The target was EIIBCA-Man from Fusobacterium.

Target sequence: MLEYFNSKLITYIDGRHTKAEVLKILVDLIGKNSDILKDEKHFYESIMAREELGSTGIGQGIAIPHTRSEQLDKIVVAVGLLENRINFNAPDGEDAKLIVLVGAPKGKNREYLSLVSDLTRTFRDKKFRESIICASNYQELLGSLAELK

Starting nanobody, numbered sequentially along the chain: EVQLVESGGGLVQPGGSLRLSCAASGFTFSSYSMSWVRQAPGKGLEWIGRISKSGITYYNPSLKSLVTISRDNSKNTLYLQMNSLRAEDTATYYCAKNEFTVTPDGIITLTPAYWGQGTTVTVSS

The structures and binding effects described here, however plausible, were computed and never measured.

The first candidate carried Lys53Ser in the binder's CDR2. The lysine hydrogen-bonded to target Ser144 and, through its backbone, to target Glu147. Following the swap, predicted binding was reduced, and the starting design remained the incumbent. The variant could not be placed reliably, but serine was probably too short to reproduce the lysine's reach to the target helix.

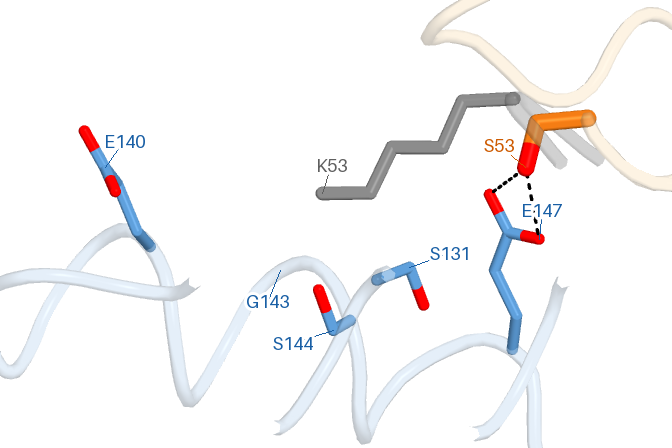
Lys53Ser near target Ser144 and Glu147, with the old side chain gray, the new one orange and target residues blue. Here and below, any dashes link polar atoms that lie close in one sampled model; a bond that most other predictions lack is treated as absent in the text.

Ile56Leu altered a CDR2 residue that rested against target Phe128. Against the incumbent, the predicted result was a tie, and the swap was not kept. The leucine only grazed target Asp125, so exchanging these similar hydrophobic side chains apparently offered no better fit in this setting.

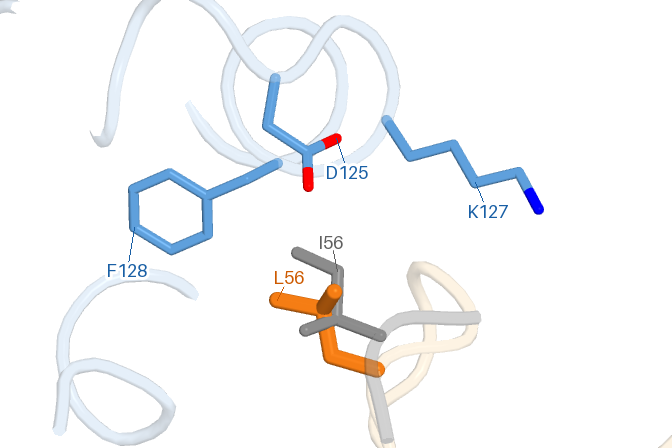
Ile56Leu beside target Asp125, Lys127 and Phe128.

Gly106Ala added a methyl group in CDR3, where the glycine formed a backbone-to-backbone hydrogen bond with target Ser7. With this swap, the complex was predicted to form far less readily. No dependable pose emerged. The loop may have needed either the close approach or the unusual backbone angles that glycine permits.

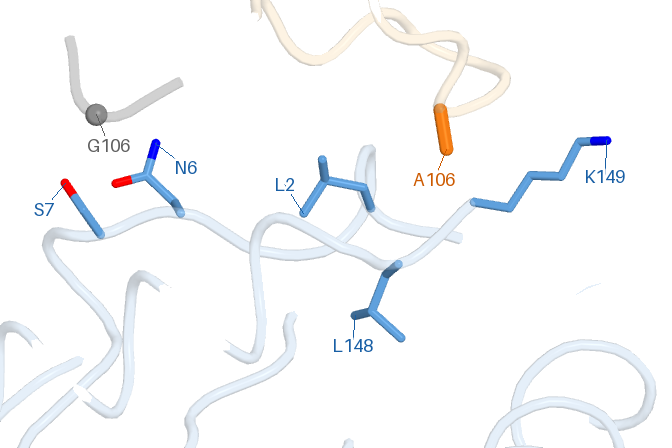
Gly106Ala laid onto the earlier design's pose, near target Asn6 and Ser7.

Ser52Ala+Leu110Asn changed two binder residues that lay against target Glu147, the serine also hydrogen-bonding to it. The predicted consequence was strengthened binding, and this candidate became the incumbent. Ala52 still leaned on Glu147, while Asn110 met target Ala146 and hydrogen-bonded to its backbone. Elsewhere in the binder, Ser33 gained a hydrogen bond to Glu147, Arg50 bonded to that residue's backbone, and Ile108 reached target Leu142. An amide suits an exposed stretch of backbone, which may have helped, but neither swap was tested alone.

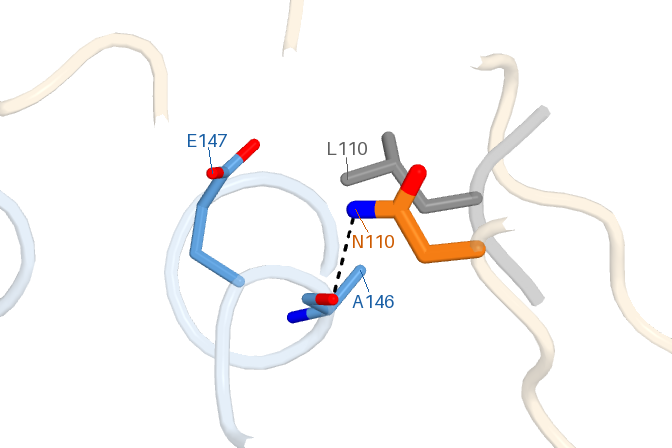
Leu110Asn beside target Ala146 and Glu147.

Gly106Asn replaced the glycine that paired with the backbone of target Ser7. Binding for this variant was expected to be weaker than the incumbent's. Asn106 kept that bond and touched target Lys8, but binder Pro104 and Asp105 lost their backbone bonds to target Lys8 and Asn6, and binder Ile56 left target Phe128. A side chain here seemed to unsettle the loop. Asparagine adopts glycine-like backbone angles more easily than alanine does, perhaps explaining the milder penalty.

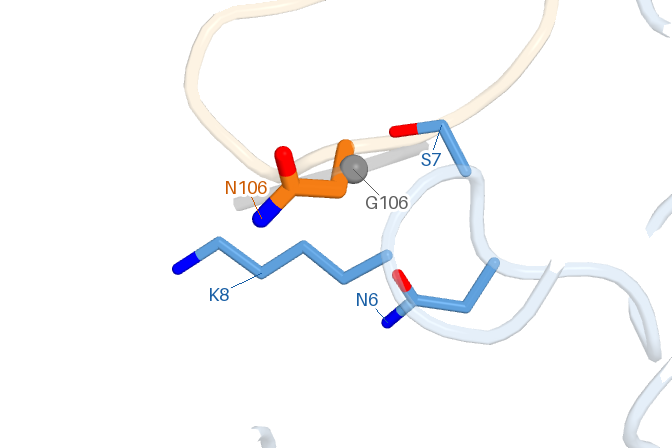
Gly106Asn with target Asn6, Ser7 and Lys8.

Ala52Asn put a larger, polar group where alanine sat against target Glu147. On the computed evidence, this was a loss for binding. Asn52 maintained the contact, but binder Arg50 lost its bond to the Glu147 backbone, and binder Ile56 parted from target Phe128. The added bulk probably displaced neighboring parts of CDR2.

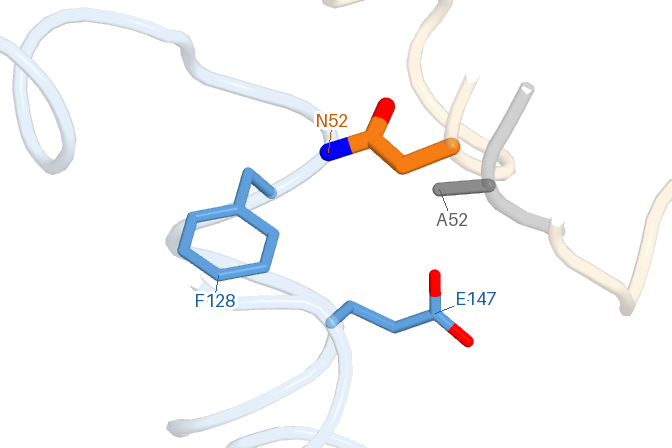
Ala52Asn near target Phe128 and Glu147.

Ser33Arg placed a long, positive side chain in CDR1, where serine hydrogen-bonded to target Glu147. Following the swap, predicted binding was sharply reduced, and the binder had no trustworthy placement. Although arginine complements glutamate in charge, there may have been too little room for it.

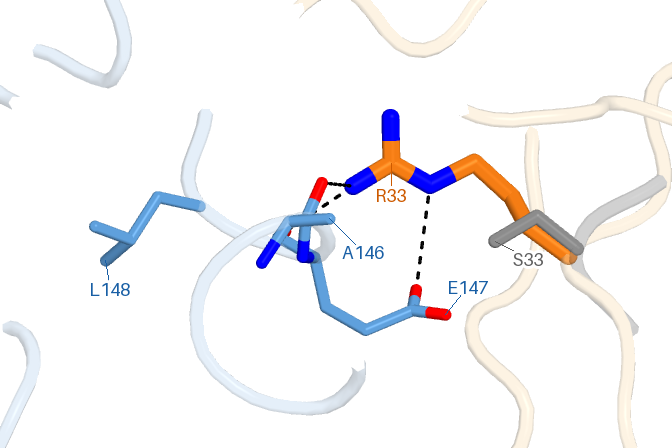
Ser33Arg near target Ala146, Glu147 and Leu148.

Ser33Thr added a methyl group to the same serine while retaining a hydroxyl for target Glu147. The computed comparison with the incumbent ended level, and serine stayed. Thr33 made the hydrogen bond too, although binder Arg50 lost its bond to the Glu147 backbone. The two hydroxyl-bearing residues appeared roughly interchangeable.

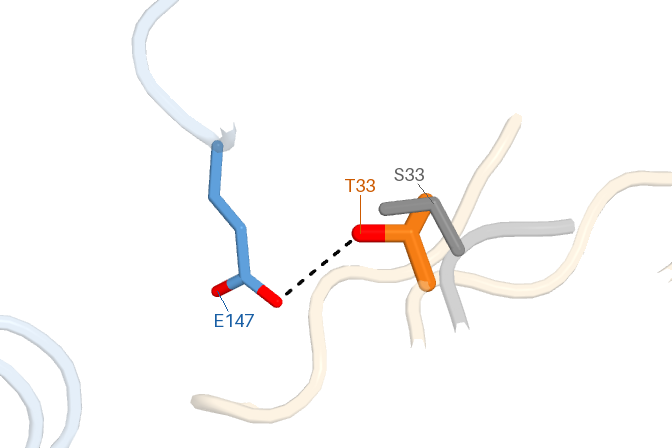
Ser33Thr beside target Glu147.

Ser33Leu exchanged that hydrogen-bonding partner of target Glu147 for a hydrocarbon side chain. With leucine in place, the complex was predicted to form more readily, and the candidate became the incumbent. Leu33 lay against Glu147, while binder Tyr58 gave up its bond to that residue's backbone. Glutamate has methylene groups as well as a charged tip, and contact with them plausibly made up for the missing hydroxyl.

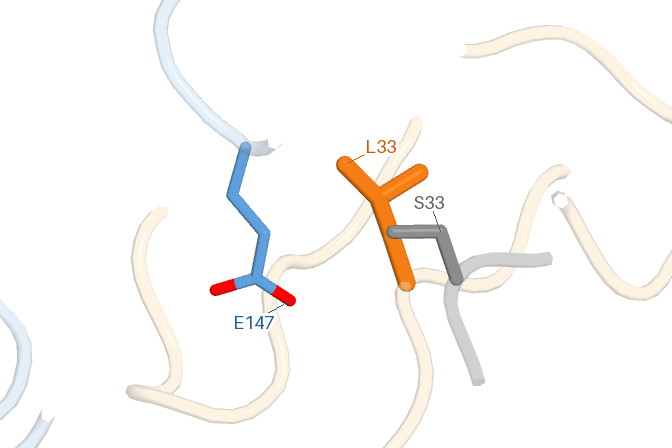
Ser33Leu beside target Glu147.

Leu33Ser+Lys53Ser shortened two binder side chains that touched target Glu147, the lysine also contacting and hydrogen-bonding to target Ser144. The modelled consequence was weakened binding. Ser33 scarcely reached Glu147, Ser53 retained only its backbone bond to it, and binder Arg50 lost a bond to the backbone of target Leu148. Thinner coverage of the helix was the likely cause, in keeping with the earlier single swaps at both positions.

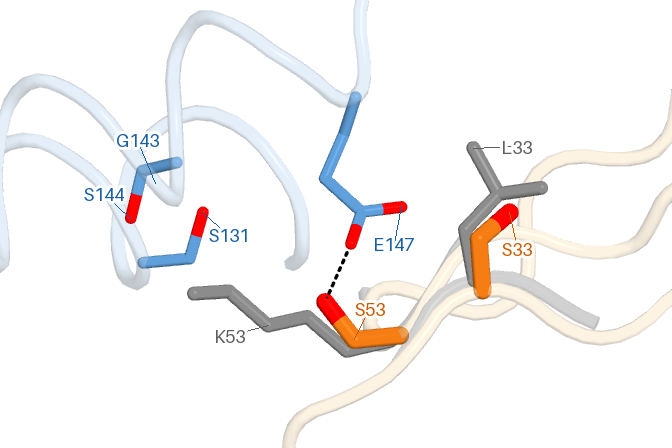
Leu33Ser+Lys53Ser near target Gly143, Ser144 and Glu147.

Leu33Asp introduced a negative charge where leucine rested on target Glu147. Binding was expected to be on par with the incumbent's, and leucine was retained. Asp33 sat close to the like-charged glutamate, but binder Lys53 rearranged, trading its Ser144 contacts and its backbone bond to Glu147 for a salt bridge with Glu147 and a bond to the backbone of target Gly143. Binder Ser54 also bonded to Glu147. These gains may have offset the repulsion, suggesting that hydrophobic contact was not the only workable arrangement.

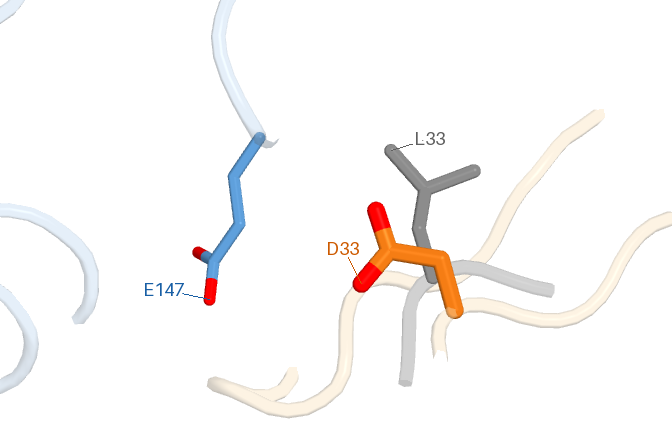
Leu33Asp beside target Glu147.

Arg50Gly removed a CDR2 side chain that hydrogen-bonded to the backbones of target Glu147 and Leu148. Judged by the prediction, it was a large loss for binding. The variant's pose was too uncertain to interpret, but arginine's length and hydrogen-bond donors had probably helped to secure the end of the target helix.

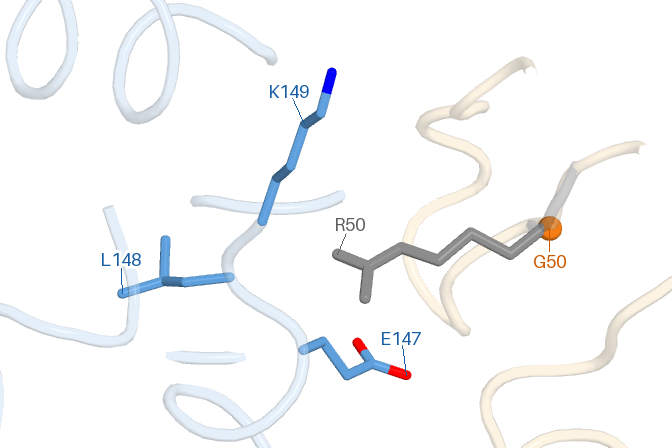
Arg50Gly laid onto the earlier design's pose, near target Glu147, Leu148 and Lys149.

Phe100His changed the CDR3 ring that covered target Leu142, Gly143 and Ala146. Following the swap, predicted binding was essentially unaltered, and phenylalanine stayed. His100 still met Leu142 and Ala146, though not Gly143, and binder Arg50 lost its bond to target Leu148. A smaller, more polar ring apparently covered this helical surface adequately.

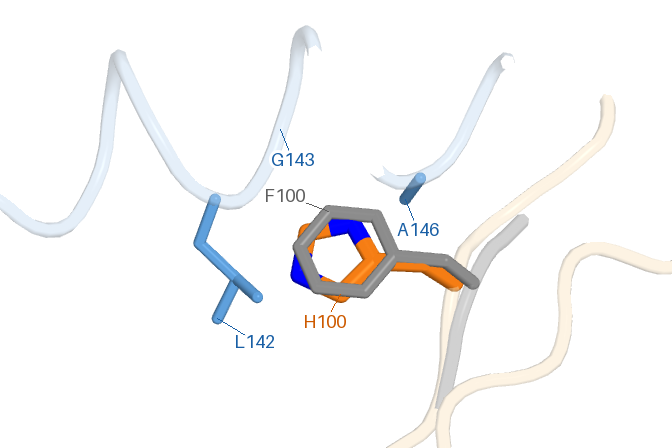
Phe100His with target Leu142, Gly143 and Ala146.

Ile56Leu was then tried on the current incumbent, whose isoleucine touched target Asp125 and Phe128. The predicted advantage went to the variant, which became the incumbent. Leu56 touched the same residues, and binder Arg50 lost its bond to the backbone of target Leu148, so the contacts did not explain the gain. Since this swap had earlier produced a tie, its value may have depended on the intervening changes.

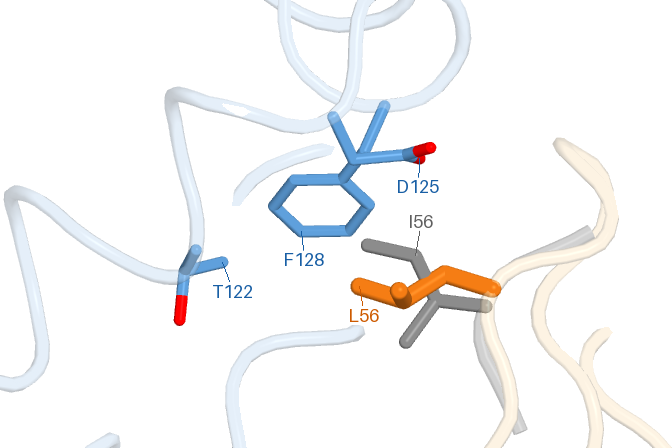
Ile56Leu near target Thr122, Asp125 and Phe128.

Leu56Phe+Tyr58Leu altered the leucine lying against target Asp125 and Phe128 and the tyrosine lying against target Lys149. With both swaps, the complex was predicted to form less readily. Phe56 kept only the Asp125 contact, while Leu58 still met Lys149. The rigid ring may have fitted poorly beside Phe128, although removal of the tyrosine could equally have contributed.

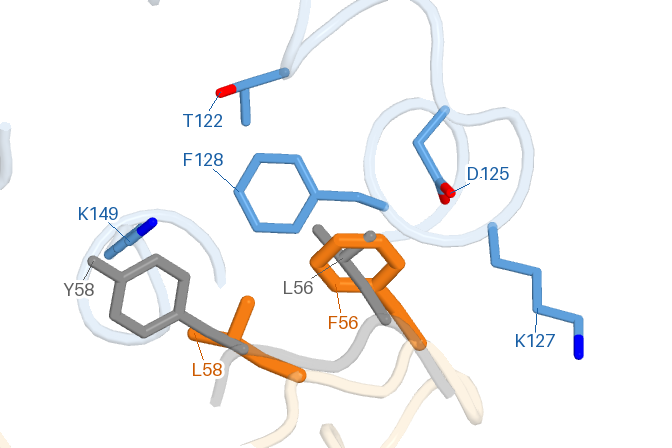
Leu56Phe+Tyr58Leu near target Asp125, Phe128 and Lys149.

Ile107Phe enlarged a CDR3 residue that only brushed target Asn6. The predicted consequence was preserved binding, and the swap was not adopted. Phe107 made similarly marginal contact, although binder Gly106 gained a backbone hydrogen bond to target Ser7. This side chain probably lay too far toward the edge of the interface to matter much.

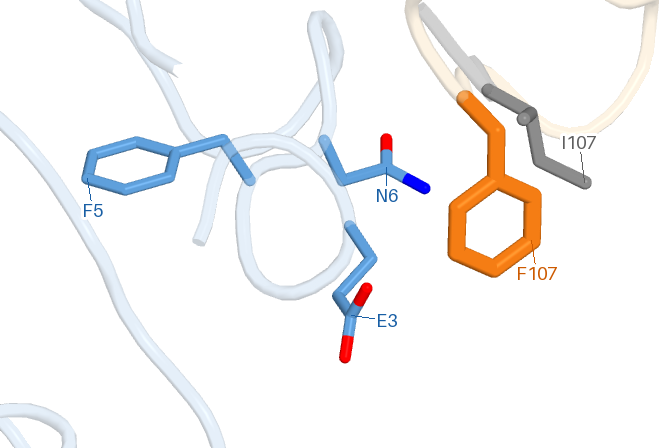
Ile107Phe near target Glu3, Phe5 and Asn6.

Gly106Asn+Ile108Val changed the glycine paired with target Ser7 and the isoleucine that spanned target Leu2, Ser7, Leu142 and Ala146. Binding was expected to be far weaker than the incumbent's, and no reliable pose was found. Gly106Asn alone had already been unfavorable in an earlier design. The shorter valine may have compounded this by loosening the bridge between the target's two ends, but it was never tested separately.

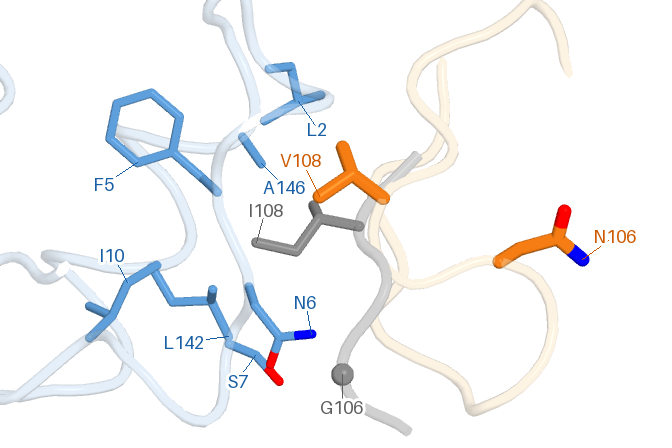
Gly106Asn+Ile108Val laid onto the earlier design's pose, near target Leu2, Ser7, Leu142 and Ala146.

The best design overall carried Ser33Leu+Ser52Ala+Ile56Leu+Leu110Asn. Its predicted binding was far better than the starting nanobody's, and its interface was modelled with moderate confidence.

Final sequence: EVQLVESGGGLVQPGGSLRLSCAASGFTFSSYLMSWVRQAPGKGLEWIGRIAKSGLTYYNPSLKSLVTISRDNSKNTLYLQMNSLRAEDTATYYCAKNEFTVTPDGIITNTPAYWGQGTTVTVSS

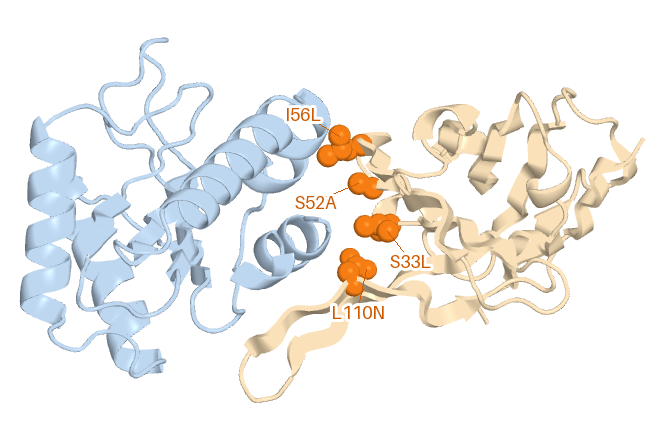
The whole final complex, with the target pale blue, the binder pale orange and the side chains that differ from the start as orange spheres.

The predictions favored a binder that surrounded target Glu147 and its helix while also holding the target's N-terminal loop. Around that helix, they preferred long hydrogen-bond donors at binder positions 50 and 53, with arginine reaching the target backbone and lysine reaching Ser144. A small Ala52 and a backbone-binding Asn110 were favored as a pair. At binder position 33, leucine improved on serine, although aspartate did about as well as leucine when neighboring contacts rearranged. Either phenylalanine or histidine served at position 100, and leucine at position 56 suited target Asp125 and Phe128 once the other swaps were present.

Along target Asn6 to Lys8, the modelled hydrogen bonds came from the binder's CDR3 backbone. There the predictions favored keeping Gly106 and, less certainly, Ile108, whereas position 107 tolerated a larger residue. They disfavored adding a side chain at binder position 106, shortening Arg50 or Lys53, placing arginine at 33 or asparagine at 52, and combining Phe56 with Leu58.